Client: The target is a NusA N-terminal domain-containing protein from Coprobacillaceae, possibly just one domain of it. NusA proteins help regulate bacterial transcription.

Target sequence: MASNRKFMSALNALCEEKGIEKDVFLEMLKESIAKAYKKNYMVPEANVRVEINEKTGKIRLFEIRTVVDDLEDEDLEVSLDEAHDINPNYQVGDIVETESDVD

The binder is an antibody Fv, a heavy-chain and a light-chain variable domain.

Starting design: VH: QVQLQQSGAELMKPGASVKISCKATGYKVKASKLEWVKQRPGHGLEWIGEIKPSRGEINYNEKFKGKATFTADTSSNTAYMQLSSLTSEDSAVYYCARRKRLGTYYIDYWGQGTSVTVSS VL: DIKMTQSPSSMYASLGERVTITCKASQDIIKLLSWFQQKPGKSPKTLIYRASKLMDGVPSRFSGSGSGQDYSLTISSLEYEDMGIYYCLQDRALPLTFGSGTKLEIK

Modelled complex:
């Protein structure tokens, strides 16, 4: 992102000012981003994992789905055929993570 | 075997409305986005819009707002597009297409097309 | 809106020839580009998604490449069944926008 230095500087300054451990703040931030992402792009019951690169401020987001044989909602589930396109060893009930390309 | 079966050709008068159906087999229409695309001879492919039935989300191309209306009936596994106030500019082949999401969106399957001819 | 500039608009090629079709996006589309083939009287068929991923059942003579704004579709050795119109589509932003198409004919 064009403001990665500004983000990391602001993060460090805020943590120092408020006396918050950086790890605790980052986990709270990840939870907030995940919640907002699900609200805007998926459903509230969806599973999302967020990574934040502490050096660059880069955010990566992963959509988490269950492999099923009768797909009813692509926000929660991935078909066995589609899972096999990723890894042929996936079975029904397995968990698949896919990286979001939302900016 | 994912398949999108569209309703048959329509011959329409100006000012009328037409409703095109797109029946999904091999998957639940609720599970993914469905796109609608217009093709006129010499004009290529033009995106009309999409519906995501699981969330009730509809996105229209601004050009087609007021012209096209999307619905889906999950009990019959069928999506619909209604075109209103038909003119000769609406004479085209119309496609439905599935746009799935697995990390990214892409269109993977197309319906066979529905020809709409509006008499001039 | 993201404009897709596809070239050439039409071409003639011989059997066995290597064919390349290009699409240029008006902005970076981060490889969110698909290629479709439409044979006469038929609906489009997805060949390639995410710039380079081949759909199941598509012959390996088809390949896609590119990044940023510049993308291409290559047929390594042209066959009779490859005649038709080819379209690109950017899938980064709504409205989805197609290239104008390339009509490929066998001479």

What does the site look like, and how far can I trust what you tell me?

Consultant: The site centres on an acidic loop of the target, Asp69 to Asp75, flanked by Tyr37 to Val43, Glu63, Arg65 and the acidic tail around Asp101. Residues are numbered sequentially along each chain. Structures and outcomes here are all computed, none measured, so whether any design really binds is unknown. The starting design has no reliable modelled pose, so its contacts can't be described. I call the best design so far the parent.

Client: The first trial combines three heavy-chain edits: R55F in CDR-H2, with R101K and G103H in CDR-H3. Would you keep this variant or drop it?

Consultant: Either way; predicted binding doesn't shift, and the parent stays. The variant's model places Lys101 against the target's Met42, Glu74 and Asp75, with a salt bridge to Glu63. Phe55 rests on Asp73, and His103 makes only light contacts. Lysine keeps arginine's positive charge, which probably suits this acidic site, but three edits together leave no single one accountable.

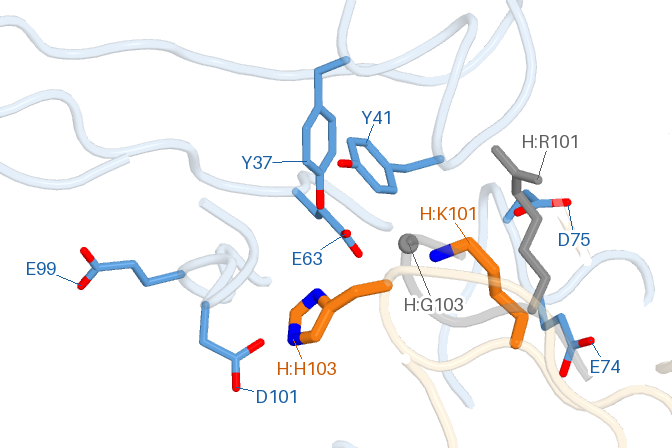
Heavy-chain R101K and G103H near target residues Glu63, Glu74 and Asp75; old side chains are gray, new ones orange and target residues blue. These views use one predicted model apiece and draw its polar contacts as dashes; only those that persist from model to model count as bonds in the text.

Client: Next is A31H, in heavy-chain CDR-H1. Would you expect it to help this binder engage the target?

Consultant: No, it is predicted to hinder engagement, so the parent stays. Neither Ala31 nor His31 has a dependable pose here, so no contacts explain the loss. Histidine is much bulkier than alanine, and a poor fit is one possible reason.

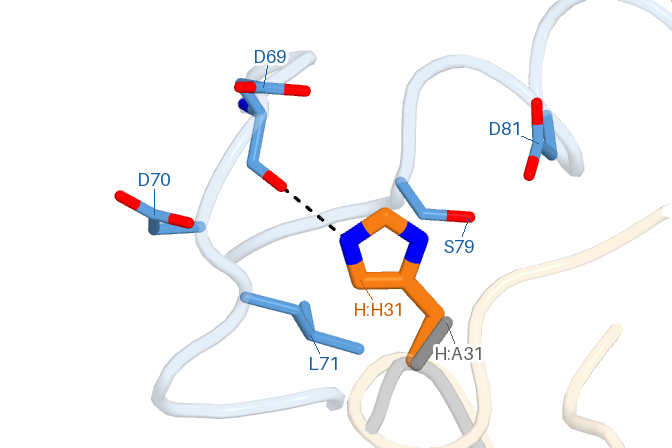
Heavy-chain A31H, drawn with target residues Asp69, Asp70 and Leu71.

Client: How does R101L, in heavy-chain CDR-H3, fare against the target compared with the parent?

Consultant: It is predicted to fare worse, and the parent is unchanged. The models are too uncertain to compare contacts. Leucine is close to arginine in size but has no charge, so the likely cost is lost attraction to the target's acidic residues.

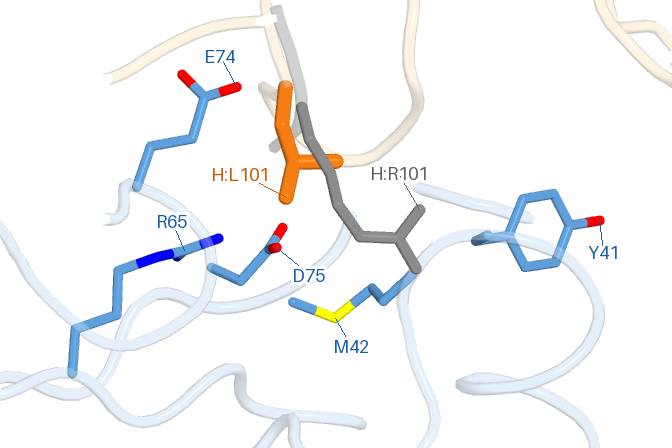
Heavy-chain R101L, drawn with target residues Tyr41, Met42, Glu74 and Asp75.

Client: Would you keep the G103E variant, also in heavy-chain CDR-H3, or drop it?

Consultant: Either way; predicted binding is about the same, and the parent stays. One might fear repulsion between a new glutamate and an acidic target, but no clear penalty appears. Without a trustworthy pose before or after, the contacts can't say why.

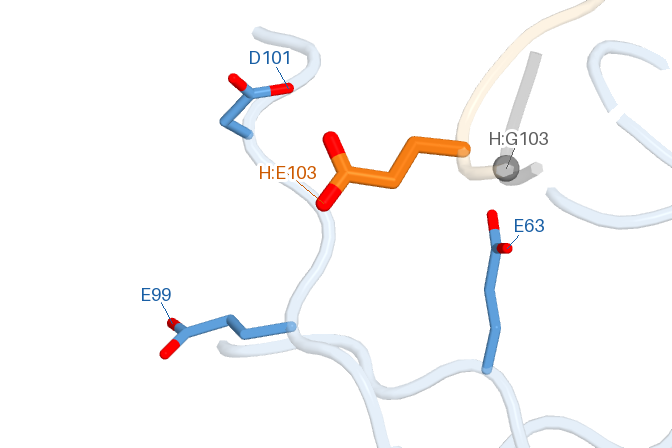
Heavy-chain G103E, drawn with target residues Glu63, Glu99 and Asp101.

Client: Would you expect S32D, in heavy-chain CDR-H1, to help engagement?

Consultant: No, the prediction is weaker engagement, and the parent stays. The poses are again unclear. The edit swaps a small neutral side chain for a negative one, and repulsion from the target's acidic loop is a reasonable inference.

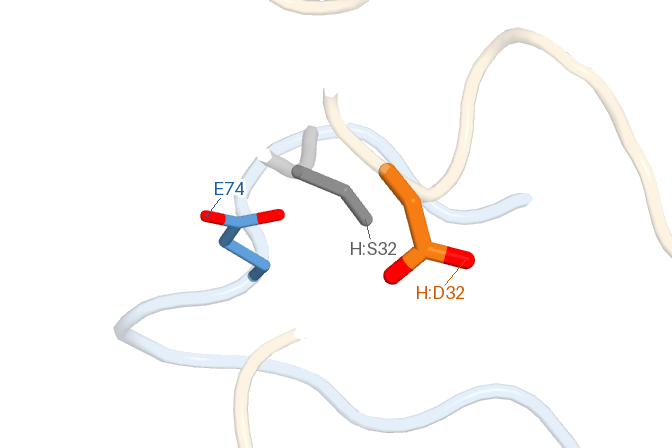
Heavy-chain S32D, drawn with target residue Glu74.

Client: And R101D, back in heavy-chain CDR-H3: how does it compare with the parent?

Consultant: It is expected to bind worse, so the parent stands. No firm contacts are available on either side of the edit. It reverses the charge at position 101, which probably turns attraction to the acidic target into repulsion.

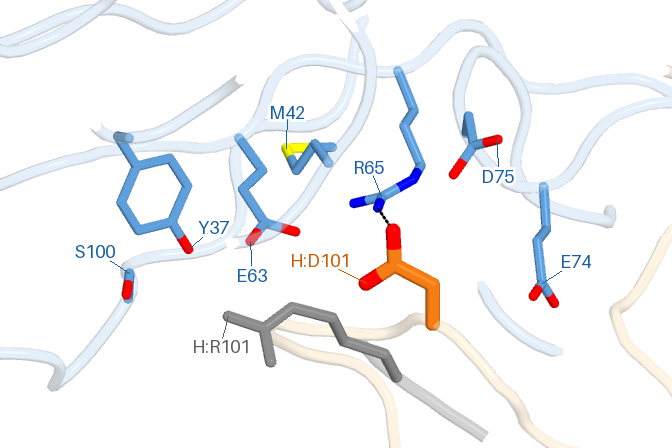
Heavy-chain R101D, drawn with target residues Glu63, Glu74 and Asp75.

Client: Take G103N, in heavy-chain CDR-H3. Keep it or drop it?

Consultant: Keep it; predicted binding improves, and this variant becomes the parent. Gly103 has no settled pose to compare. Asn103 lightly touches the target's Tyr37, Tyr41, Glu63, Glu99, Ser100 and Asp101. It adds a small, polar, uncharged side chain, which plausibly suits these mostly polar neighbours.

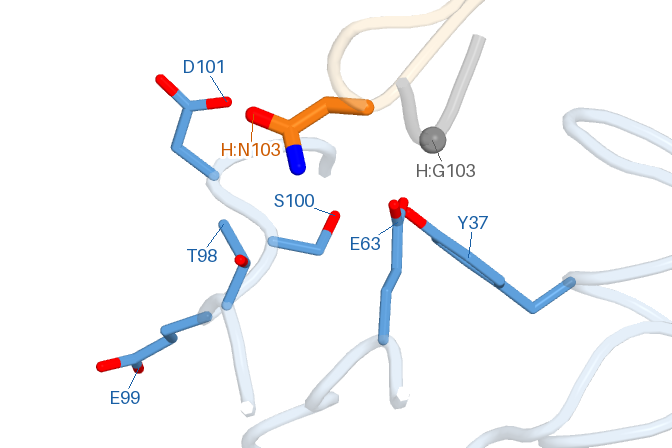
Heavy-chain G103N, drawn with target residues Tyr37, Glu63, Ser100 and Asp101.

Client: Would you expect Y105M, in heavy-chain CDR-H3, to help this new parent?

Consultant: No, it is predicted to hinder engagement, and the G103N design remains the parent. There, Tyr105 packs against the target's Met42 and Asp75 and hydrogen-bonds to Asp75. The Met105 model gives no reliable contacts. Methionine can still pack, but its side chain can't replace tyrosine's hydroxyl, a likely part of the loss.

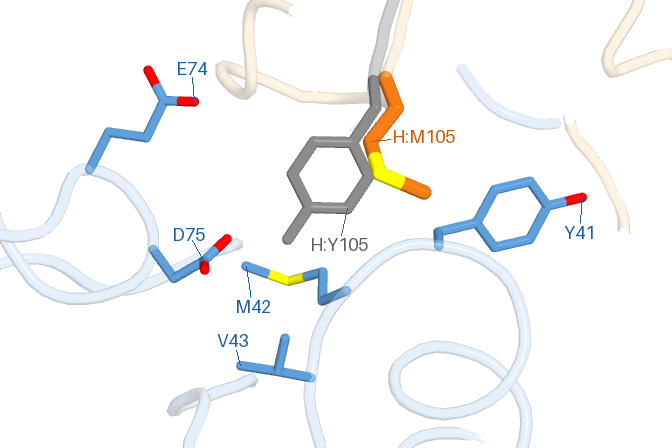
Heavy-chain Y105M, drawn with target residues Met42, Glu74 and Asp75.

Client: Now three heavy-chain edits together: K52Y and R55K in CDR-H2, with K100R in CDR-H3. How does the combination fare?

Consultant: It is predicted to fare better, and it becomes the parent. Lys52 gives up salt bridges to the target's Asp73 and Asp75, while Tyr52 hydrogen-bonds to the backbone of Glu74. Lys55 keeps Arg55's salt bridges to Asp73 and Asp75 but loses the one to Glu45. Arg100 gains a salt bridge to Glu82, where Lys100 only brushed Glu74. Elsewhere, heavy-chain Lys30 now pairs with Asp70. The gain belongs to the set; this trial can't divide it.

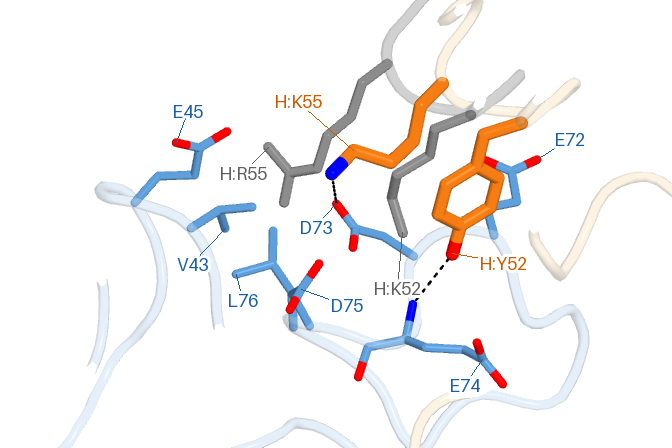
Heavy-chain K52Y and R55K, drawn with target residues Glu45, Asp73, Glu74 and Asp75.

Client: Another combination: heavy-chain R101M in CDR-H3, with light-chain L32V in CDR-L1 and R50W in CDR-L2. Keep or drop?

Consultant: Drop it; predicted binding suffers badly, and the parent stays. In the parent, heavy-chain Arg101 forms salt bridges to the target's Glu63 and Asp75 and hydrogen-bonds to the backbone of Tyr41. Light-chain Leu32 packs on Tyr41, and light-chain Arg50 pairs with Asp101. None of the replacements has a dependable pose. Two positive charges disappear, a probable cost at an acidic site, but the edits' shares can't be separated.

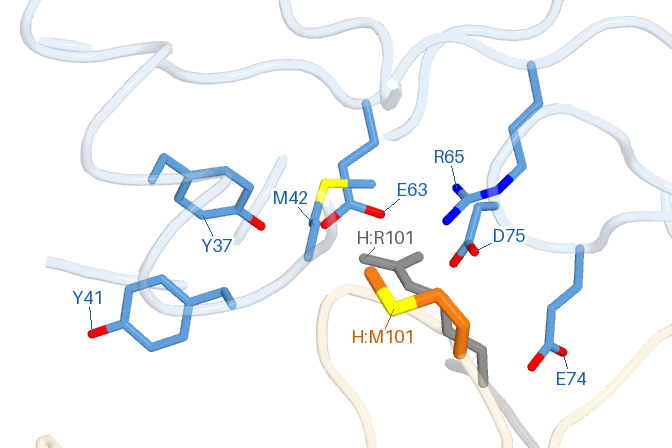
Heavy-chain R101M, drawn with target residues Tyr41, Glu63, Glu74 and Asp75.

Client: Would you expect T104N, in heavy-chain CDR-H3, to help?

Consultant: No, engagement is predicted to weaken, and the parent stays. Both Thr104 and Asn104 pack on the target's Tyr41, so the direct contact survives. The differences lie next door: Arg101 and Tyr105 lose packing on Asp75, and Asn103 loses its hydrogen bond to Glu63. The edit may disturb its neighbours, though the contacts don't show how.

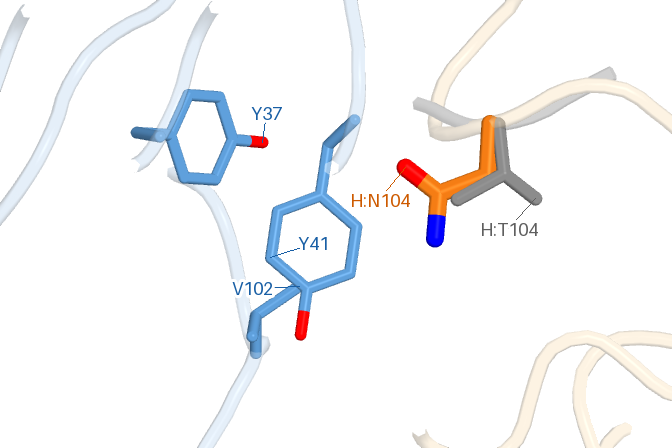
Heavy-chain T104N, drawn with target residues Tyr37, Tyr41 and Val102.

Client: How does R100Q, in heavy-chain CDR-H3, compare with the parent?

Consultant: It is predicted to do far worse, so the parent stays. Arg100's salt bridge to the target's Glu82 disappears, and Gln100 only grazes Glu74. Glutamine is polar but uncharged, so lost charge pairing is the likeliest reason. New contacts from heavy-chain Lys30 and Ala31 to Glu72 don't make up for it.

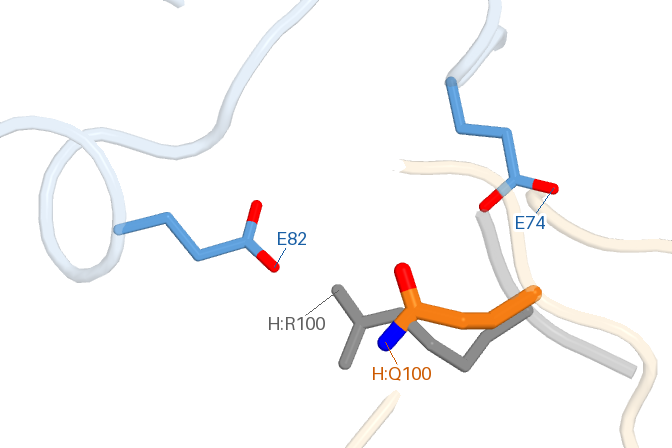
Heavy-chain R100Q, drawn with target residues Glu74 and Glu82.

Client: Would you keep a variant joining heavy-chain R101H and N103D, in CDR-H3, with light-chain K53H in CDR-L2?

Consultant: Drop it; the prediction is far weaker binding, and the parent holds. The parent has Arg101's salt bridges to the target's Glu63 and Asp75, Asn103's hydrogen bond to Glu63, and light-chain Lys53's salt bridge to Asp101. The variant offers no reliable contacts at these positions. Together the edits make the binder less positive, which probably hurts, but no one edit can be blamed.

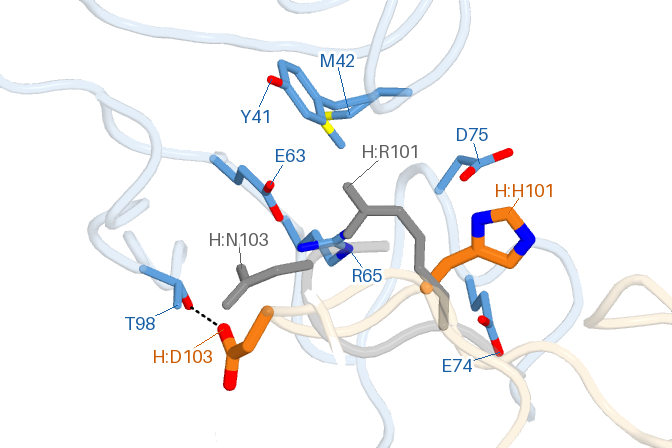
Heavy-chain R101H and N103D, drawn with target residues Tyr41, Glu63, Glu74 and Asp75.

Client: Would you expect Y105R, in heavy-chain CDR-H3, to help, given all that acid?

Consultant: No, it is predicted to hinder engagement severely, and the parent stays. Tyr105 loses its packing and hydrogen bond to the target's Asp75; Arg105 instead hydrogen-bonds to the backbone of Asn40. Arg101's salt bridge to Glu63 goes too. Added positive charge evidently doesn't replace what the aromatic, hydroxyl-bearing tyrosine provides here.

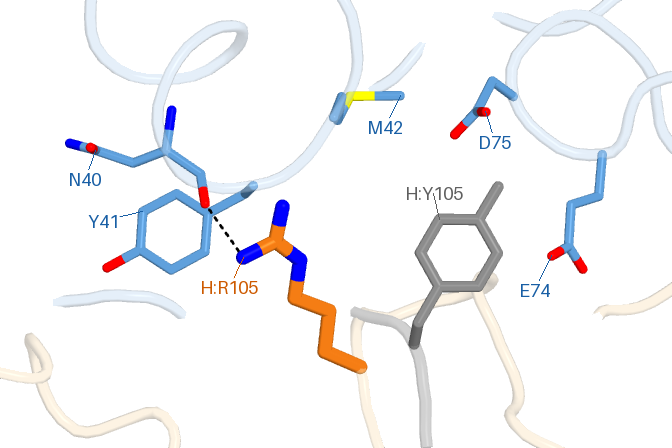
Heavy-chain Y105R, drawn with target residues Asn40, Met42 and Asp75.

Client: How does K55R, in heavy-chain CDR-H2, fare?

Consultant: It is predicted to fare worse, leaving the parent in place. Arg55 keeps the salt bridges to the target's Asp73 and Asp75 and adds one to Glu45, so charge pairing at this position doesn't explain the result. Elsewhere, Lys30 loses its salt bridge to Asp70, and Tyr52 swaps its hydrogen bond to the Glu74 backbone for one to Asp73. The larger arginine may unsettle those neighbours.

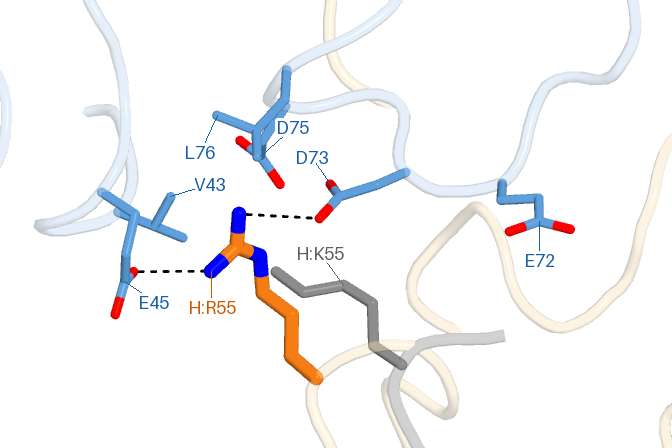
Heavy-chain K55R, drawn with target residues Val43, Glu45, Asp73 and Asp75.

Client: Would you keep S54G, in heavy-chain CDR-H2, or drop it?

Consultant: Keep it; predicted binding improves, and the variant becomes the parent. Ser54 packs on the target's Glu72 and hydrogen-bonds to its backbone, whereas Gly54 touches it only lightly. In exchange, heavy-chain Lys30 packs on Asp70 and Glu72, and Tyr52 packs on Glu72. Removing a small side chain may make room for these larger neighbours.

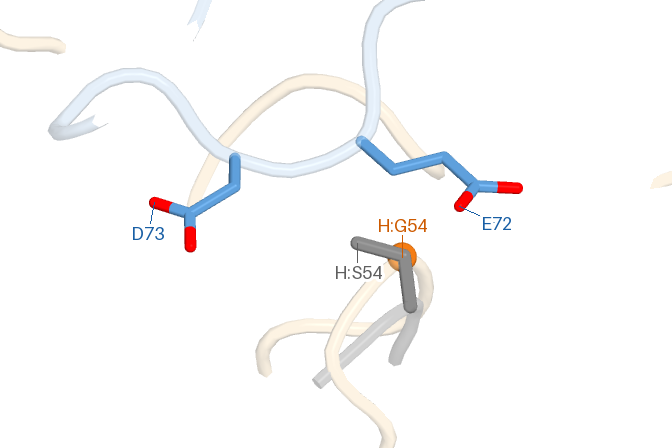
Heavy-chain S54G, drawn with target residues Glu72 and Asp73.

Client: Which design is best overall, and what does this target want from a binder?

Consultant: The S54G design is the best overall, predicted to be far better than the start and modelled with a confident interface. It carries heavy-chain K52Y, S54G, R55K, K100R and G103N.

Final design: VH: QVQLQQSGAELMKPGASVKISCKATGYKVKASKLEWVKQRPGHGLEWIGEIYPGKGEINYNEKFKGKATFTADTSSNTAYMQLSSLTSEDSAVYYCARRRRLNTYYIDYWGQGTSVTVSS VL: DIKMTQSPSSMYASLGERVTITCKASQDIIKLLSWFQQKPGKSPKTLIYRASKLMDGVPSRFSGSGSGQDYSLTISSLEYEDMGIYYCLQDRALPLTFGSGTKLEIK

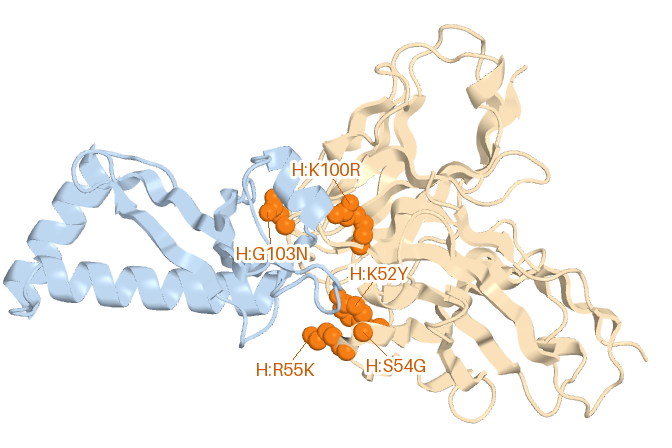
The whole final complex, with the target pale blue, the binder pale orange and side chains that differ from the start shown as orange spheres.

Consultant: The predictions favor positive side chains placed against the target's acidic surface, with heavy-chain position 101 at the centre. Arginine there reaches Glu63 and Asp75; leucine and aspartate are each worse alone, while lysine is tolerated within a combination. Arginine at 100 is strongly preferred to glutamine, although the final pose shows no close contact for it, so the reason is less sure. Lysine at 55 beats arginine, so more reach isn't always better.

Position 105 favors tyrosine: neither methionine nor arginine replaces it. Position 103 favors small, neutral asparagine over glycine. In CDR-H2, glycine at 54 is favored, and Tyr52 contacts Glu72 and Glu74, though its own benefit is never isolated. In CDR-H1, Lys28 and Lys30 pair with the acidic loop, while Ala31 and Ser32 are best left small and uncharged. Thr104 is also best kept.

On the light chain, Lys31, Arg50 and Lys53 pair with the target's acidic tail, and Ile30 and Leu32 pack near Tyr41. Keeping them is sensible but less certain, since light-chain edits appear only in combinations. Above all, the predictions advise against removing positive charge from the central contacts, or adding bulk or negative charge in CDR-H1.